# Mutating a minibinder against a Helicobacter tRNA methyltransferase

The starting design is a 65-residue minibinder that rests two helices against a putative tRNA (cytidine(34)-2'-O)-methyltransferase from Helicobacter.

Target: MFNIVLVEPRIPQNTGNIGRLCVAGWGRLHLIHPLGFSVSQKEIKRSGMDYWQKLEVIEWENLSSFWQKHPVGENHFFFSTKAQSNYFGASFSDECFLYFGREDAGLDTKILEQYPNQTYKLPMREGRSINLATCVGAVLYEAIRQNLQLLEGG

Starting design: DAARRDRYLRQGNALYEELVDRVDERGLDPAAERIFAQLQTLYDRIVDGEDADRMIPEVAAAIRQ

The two are predicted to dock like this:
Amino acid sequence: MFNIVLVEPRIPQNTGNIGRLCVAGWGRLHLIHPLGFSVSQKEIKRSGMDYWQKLEVIEWENLSSFWQKHPVGENHFFFSTKAQSNYFGASFSDECFLYFGREDAGLDTKILEQYPNQTYKLPMREGRSINLATCVGAVLYEAIRQNLQLLEGG
Amino acid sequence: DAARRDRYLRQGNALYEELVDRVDERGLDPAAERIFAQLQTLYDRIVDGEDADRMIPEVAAAIRQ
Repeated sequence: MFNIVLVEPRIPQNTGNIGRLCVAGWGRLHLIHPLGFSVSQKEIKRSGMDYWQKLEVIEWENLSSFWQKHPVGENHFFFSTKAQSNYFGASFSDECFLYFGREDAGLDTKILEQYPNQTYKLPMREGRSINLATCVGAVLYEAIRQNLQLLEGG
Repeated sequence: DAARRDRYLRQGNALYEELVDRVDERGLDPAAERIFAQLQTLYDRIVDGEDADRMIPEVAAAIRQ
């Protein structure tokens, strides 16, 4: 299982789409508050996300409380357009943590400064933003590709 | 403008909640699916820093039909 960590997401449709992706793809979803929306089963379920009841979703008051439970280690990876390295060079292990920032602001640059060797970008032909759910999908399925034998054998 | 973007996100999320209420009442029909797609387009414009003043009332009207 991979840990998808959404830090302060603002758009409920993106979170719902990522939730569906996690159910399909060995994902555990962590939501780091504050959010721009309520995570009620009614609201997420009514957005057309029929997988929400099967989804492992964990909410956290802030990133500090998350890190108290899950201290940052070498299997923590941070995704940002400001990173120097593209994510194809990253080695994703089972149970690793994949962090994505707000749709409108990305991850706090202090995180990128503190963990520069664990920060990666999606390579892009041009500089427009890629939808958050699309970014998560690309990274999650690379992590699956690297670990598929383990995931299916476990 | 960060303040404008924040206002638009709040407006978009209010529309999202209204659309969820419509789905709860009427089910997830083809009209609702089209409105979810419109709402995603609205969010994309907001994230890219574009003007959303025109599109917000258009999505609201679609939800209320």

Along binder helix 1, Arg5 meets target Asp104, Leu9 lies against target Ile11, Asn13 hydrogen-bonds to the target backbone, and Tyr16 covers target Pro12 and Gln13. From helix 2, Gln40, Tyr43 and Val47 reach target Gln13, Ile11 and Glu103, respectively.

All structures and effects here come from computational prediction, not measurement. Each variant is built on, and compared with, the best design so far, called the incumbent.

## Valine 23 to leucine

What does leucine do at position 23 of helix 1?

Result: Predicted binding is essentially unchanged, and the starting design stays. Leucine settles against target Arg46, which valine only grazes, but the added contact brings no clear benefit.

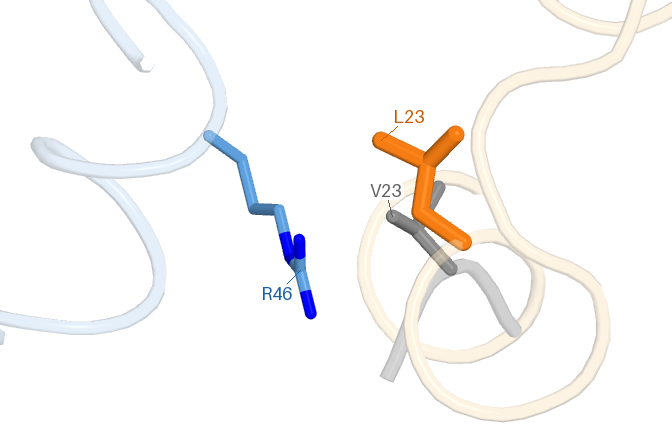
Valine 23 to leucine beside target Arg46, with the old side chain gray, the new one orange and target residues blue. In every panel, a dashed line is a polar contact in that particular model; the description keeps to bonds found in a majority of the models.

## Valine 20 to leucine

How does the same mutation fare one turn earlier?

Result: It is predicted to stabilize the complex, and this variant becomes the incumbent. Valine touches target Glu43, whereas leucine also reaches Lys42 and Arg46. The carbon stems of these charged residues probably offer it a nonpolar surface.

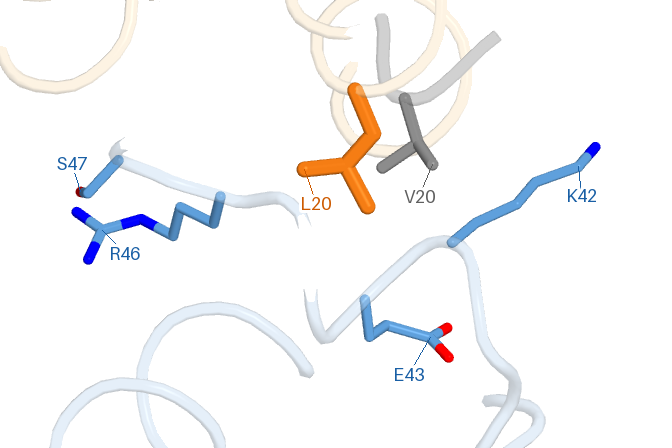
Valine 20 to leucine with target Lys42, Glu43 and Arg46.

## Tyrosine 16 to valine

What happens with valine at position 16 of helix 1?

Result: Predicted binding is greatly reduced. Tyrosine covers target Pro12 and Gln13, while the valine variant cannot be placed reliably. A short, branched side chain presumably cannot replace the ring's broad face.

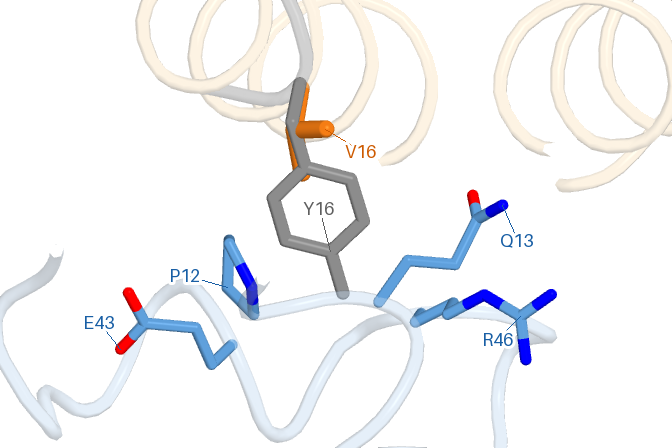
Tyrosine 16 to valine, overlaid on the earlier pose, near target Pro12 and Gln13.

## Leucine 9 to phenylalanine, tyrosine 16 to tryptophan, aspartate 24 to glutamate

What comes of enlarging three helix 1 side chains?

Result: The variant is predicted to bind worse. Phe9 adds target Arg10 and Asp104 to its Ile11 contact, and Trp16 keeps tyrosine's partners. However, position 24 loses its salt bridge to target Lys45, and binder Arg5 loses contacts with target Asp104. No single mutation can be blamed here.

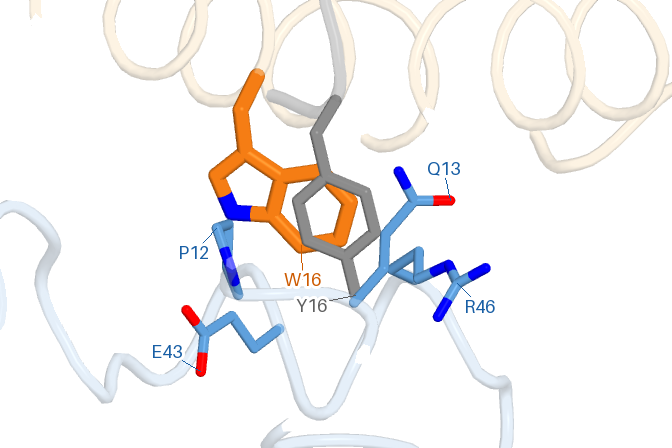
Tyrosine 16 to tryptophan with target Pro12 and Gln13.

## Leucine 20 to phenylalanine

How does a ring do at position 20?

Result: It is predicted to destabilize the complex. Phenylalanine meets the same target residues as leucine, while binder Arg5 loses its hold on target Asp104. The extra bulk may shift the helix.

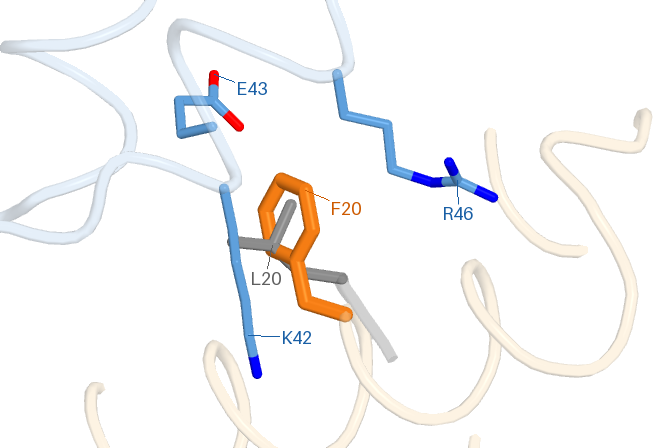
Leucine 20 to phenylalanine with target Lys42, Glu43 and Arg46.

## Asparagine 13 to methionine, phenylalanine 36 to leucine, leucine 39 to isoleucine

What follows from these mutations across both helices?

Result: Predicted binding is sharply reduced, and no dependable pose emerges. In the incumbent, Asn13 hydrogen-bonds to the backbone of target Arg10 and Gly36, Phe36 leans on target Arg46, and Leu39 skims target Gln13. Methionine cannot donate asparagine's hydrogen bonds, a plausible cause that this variant does not isolate.

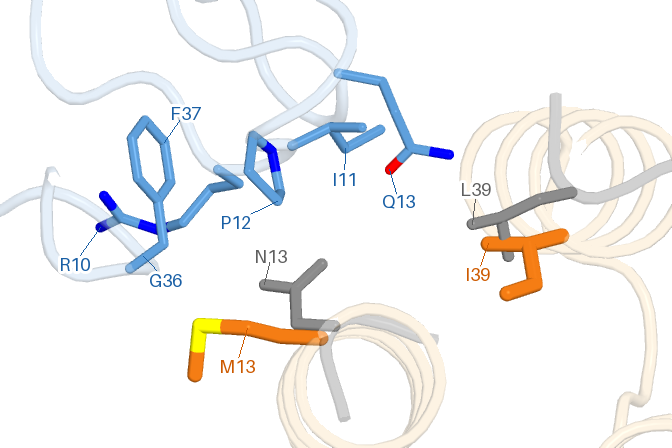
Asparagine 13 to methionine and leucine 39 to isoleucine with target Arg10, Gln13 and Gly36.

## Arginine 5 to histidine, tyrosine 16 to histidine, phenylalanine 36 to aspartate

What do two histidines in helix 1 and an acid in helix 2 bring?

Result: Predicted binding is reduced. His5 and His16 hydrogen-bond to target Asp104 and Glu43, and Asp36 forms a salt bridge with target Arg46. These polar links may not repay the packing lost between position 16 and target Gln13, or binder Leu9 and target Ile11.

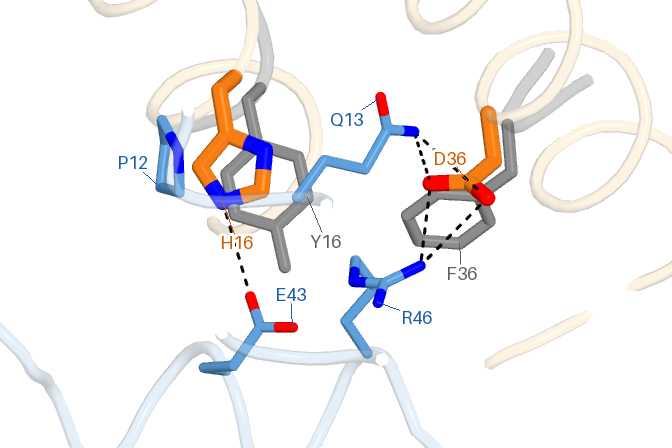
Tyrosine 16 to histidine and phenylalanine 36 to aspartate with target Gln13, Glu43 and Arg46.

## Leucine 9 to phenylalanine, valine 23 to isoleucine, tyrosine 43 to phenylalanine

How do these three nonpolar replacements fare?

Result: Together they are predicted to destabilize the complex. Phe9 gains target Arg10 and Asp104, Phe43 gains target Pro12, and Ile23 finds no steady partner. Binder Arg5 again loses contacts with target Asp104, possibly offsetting the gains.

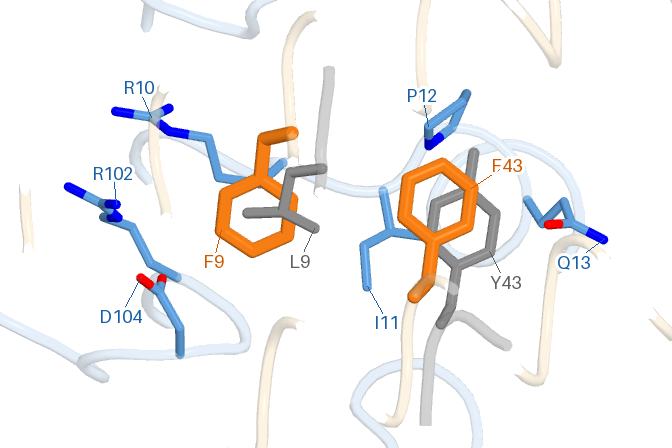
Leucine 9 and tyrosine 43, each to phenylalanine, with target Arg10, Ile11, Pro12 and Asp104.

## Tyrosine 16 to phenylalanine, glutamate 17 to lysine, glutamate 50 to aspartate

What if a hydroxyl goes, a charge flips and a loop acid shortens?

Result: Predicted binding is about the same, so the incumbent stays. Phe16 still covers target Pro12 and Gln13, suggesting the hydroxyl is dispensable. Lys17 removes a like-charge pairing with target Glu43 but forfeits a salt bridge to Lys42, while binder Asp50 gains one to target Arg128.

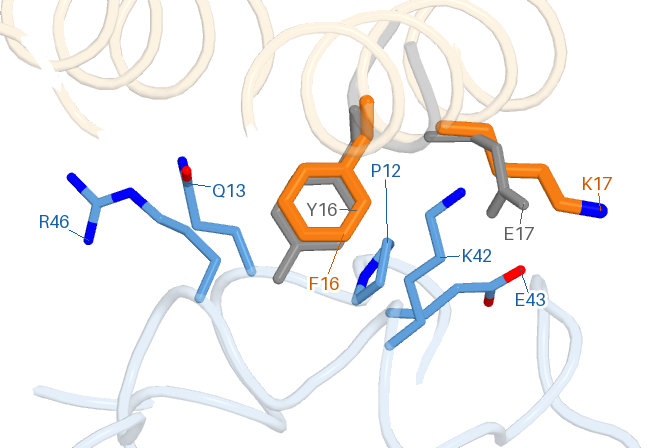
Tyrosine 16 to phenylalanine and glutamate 17 to lysine with target Pro12, Gln13, Lys42 and Glu43.

## Aspartate 24 to glutamine

What does a neutral amide do late in helix 1?

Result: The variant is predicted to bind worse. Aspartate forms a salt bridge with target Lys45, whereas glutamine only brushes that lysine and Lys42. Losing the charge pair is a likely cause.

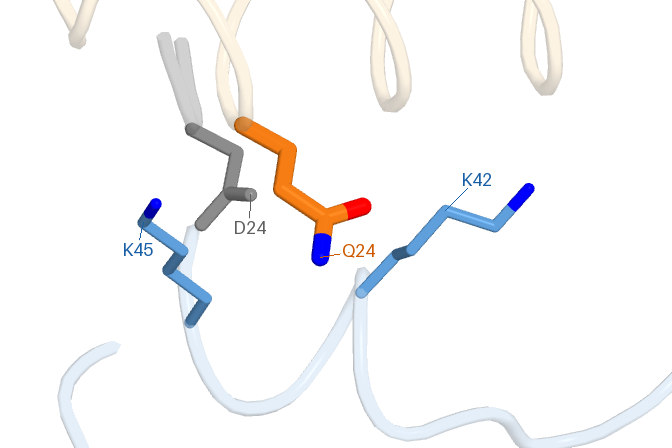
Aspartate 24 to glutamine with target Lys42 and Lys45.

## Leucine 9 to phenylalanine

How does this mutation behave alone?

Result: Predicted binding is reduced. The ring extends beyond target Ile11 to Arg10 and Asp104, but binder Arg5 loses its Asp104 contacts and binder Asp48 its hydrogen bond to target Ser129. In this setting, the ring seems to displace more than it adds.

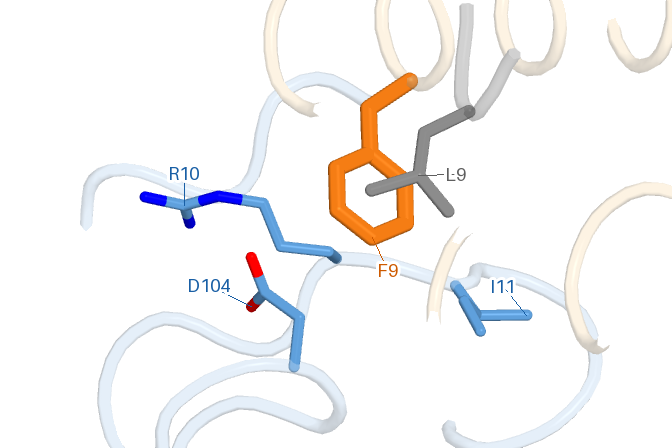
Leucine 9 to phenylalanine with target Arg10, Ile11 and Asp104.

## Glycine 12 to alanine

What does one added methyl group do in helix 1?

Result: It is predicted to destabilize the complex, although alanine generally favors helices. Neither residue steadily touches the target. Elsewhere, binder Arg5 loses a hydrogen bond and binder Tyr16 gains one, so the contacts offer no clear explanation.

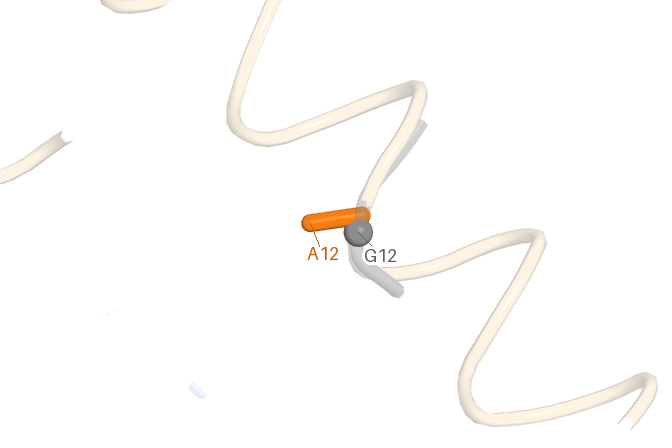
Glycine 12 to alanine, with no target residue near enough to draw.

## Leucine 28 to proline

What about proline in the loop after helix 1?

Result: Predicted binding holds about level, and the mutation is not kept. Neither residue has a lasting target contact, and the loop appears to tolerate proline's rigid backbone.

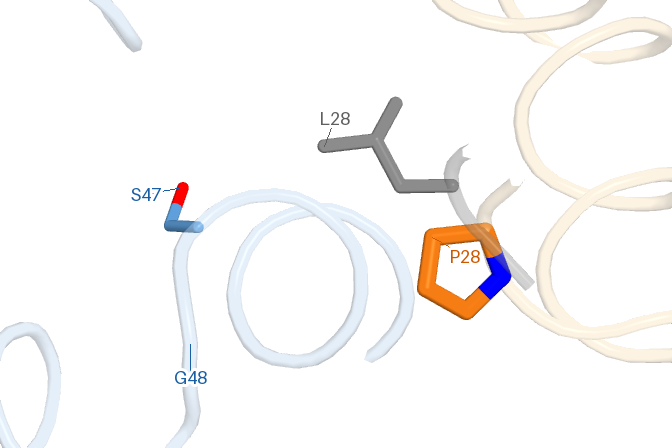
Leucine 28 to proline with target Ser47 and Gly48.

## Glutamate 17 to lysine, leucine 20 to valine, glutamate 25 to arginine

What happens when two charge reversals accompany a return to valine?

Result: The variant is predicted to bind about as well as the incumbent, which stays. Val20 packs less closely, Lys17 gives up the salt bridge to target Lys42, and Arg25 has no steady partner. Binder Asp24 now pairs with that lysine, which, with less repulsion near target Glu43, may compensate.

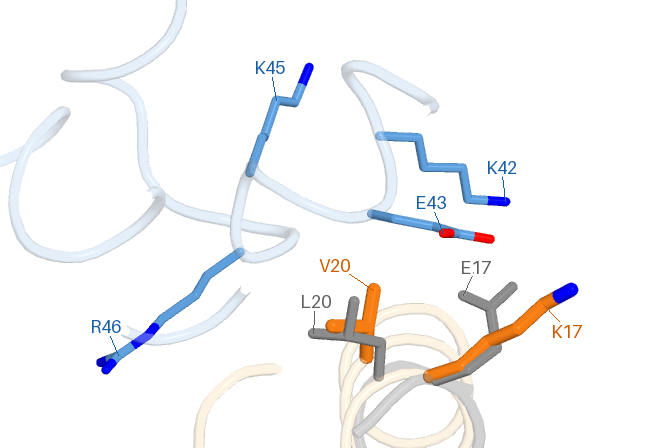
Leucine 20 to valine and glutamate 17 to lysine with target Lys42 and Glu43.

## Tyrosine 16 to leucine

How does leucine serve at position 16?

Result: The variant is predicted to bind far worse, and its placement is uncertain. Taken with the valine variant, this suggests that target Pro12 and Gln13 need a flat ring against them, and that hydrophobicity alone is insufficient.

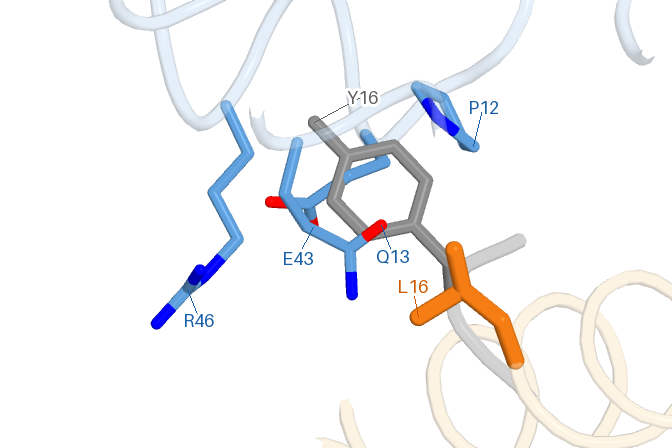
Tyrosine 16 to leucine with target Pro12 and Gln13.

## Aspartate 44 to tyrosine

What does an aromatic side chain do at this helix 2 position?

Result: It is predicted to destabilize the complex severely, leaving no trustworthy pose. Aspartate makes only glancing contact with target Asn131, so lack of room for tyrosine seems likelier than the loss of a key interaction.

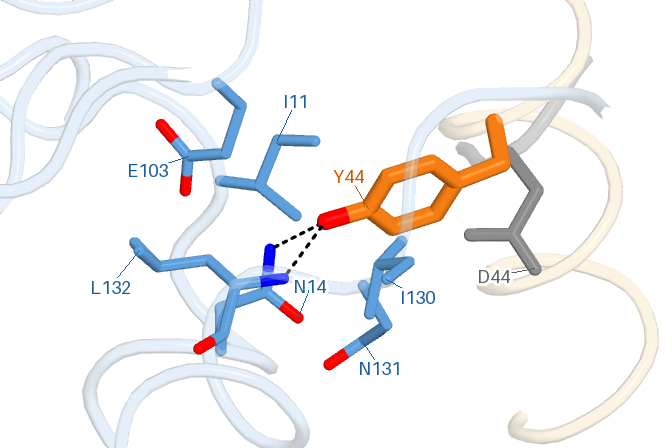
Aspartate 44 to tyrosine with target Ile11, Asn14 and Asn131.

## Aspartate 6 to glutamate, leucine 9 to phenylalanine, aspartate 44 to glutamate

How does phenylalanine 9 fare alongside two longer acids?

Result: Predicted binding is improved, and all three mutations enter the incumbent. Glu6 forms salt bridges with target Arg10 and Arg102, though it remains near the like-charged Asp104. Phe9 lies on target Arg10 and Asp104 instead of Ile11, and Glu44 lightly touches target Ile11 and Asn131. Binder Gln40 gains a hydrogen bond to target Asn14, while binder Arg5 and Asn13 each lose one. Since Phe9 alone is unfavorable, one or both glutamates probably make the difference.

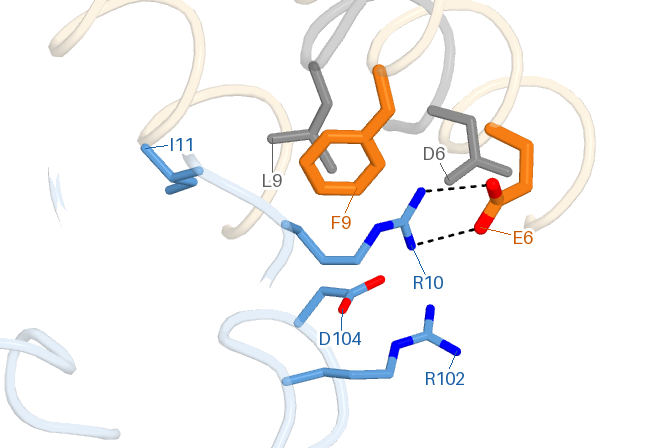
Leucine 9 to phenylalanine and aspartate 6 to glutamate with target Arg10, Arg102 and Asp104.

## Tyrosine 16 to tryptophan

What does a larger ring at position 16 do in this incumbent?

Result: The variant is predicted to bind better and becomes the incumbent. Tyrosine here touches target Pro12 and hydrogen-bonds to Glu43; tryptophan gives up that bond but spans both Pro12 and Gln13. Its broader face probably explains the gain, which different companions may have masked earlier.

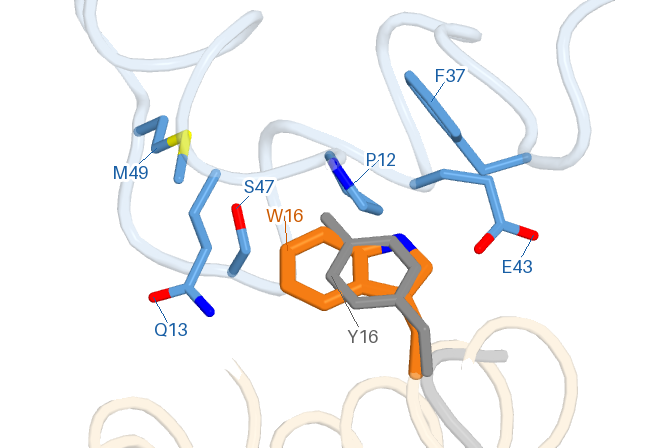
Tyrosine 16 to tryptophan with target Pro12, Gln13 and Glu43.

## Phenylalanine 9 to tyrosine

What follows from adding a hydroxyl at position 9?

Result: Predicted binding is reduced. Tyrosine keeps the ring's contacts and adds a hydrogen bond to target Asp104, but binder Glu6 loses its salt bridge to target Arg10. That trade may be unfavorable, as a hydroxyl must shed water to enter an interface.

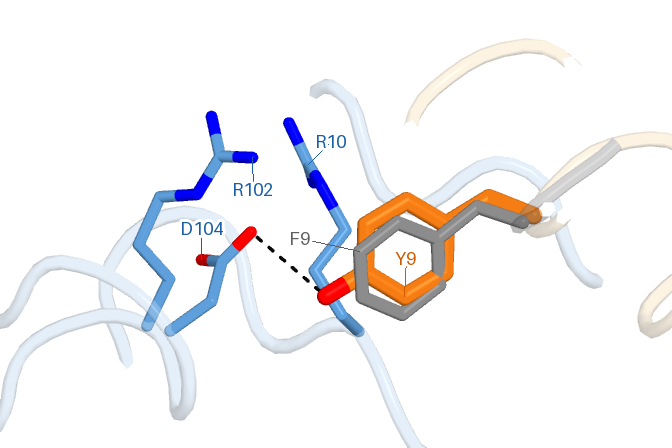
Phenylalanine 9 to tyrosine with target Arg10, Arg102 and Asp104.

## Which design comes out best?

The last incumbent is predicted to bind far better than the start. It carries aspartate 6 to glutamate, leucine 9 to phenylalanine, tyrosine 16 to tryptophan, valine 20 to leucine and aspartate 44 to glutamate, and its interface is modelled with confidence.

Final design: DAARRERYFRQGNALWEELLDRVDERGLDPAAERIFAQLQTLYERIVDGEDADRMIPEVAAAIRQ

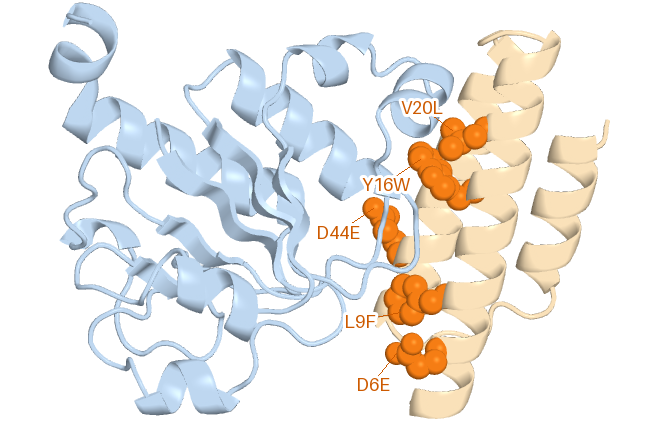
The final complex, with the target pale blue, the binder pale orange and side chains that differ from the start as orange spheres.

## What does this target want from a binder?

The predictions favor an aromatic ring at binder position 16 over target Pro12 and Gln13, with tryptophan preferred in the final setting. They also favor leucine at 20 against target Glu43 and Arg46. Phenylalanine at 9, on target Arg10 and Asp104, is favored only in the company of Glu6 and Glu44, with Glu6 pairing with target Arg10 and Arg102.

Unchanged binder residues carry the rest. Arg5 pairs with target Asp104, the amides Asn13 and Gln40 hydrogen-bond to target Gly36 and Asn14, Phe36 meets target Gln13, and Tyr43 and Val47 cover target Ile11.

The predictions most strongly disfavor valine or leucine at binder position 16, tyrosine at 44, and the combined mutations at 13, 36 and 39. They also argue against phenylalanine at 20, alanine at 12, glutamine at 24 and tyrosine at 9. A new contact is best judged together with what it displaces elsewhere.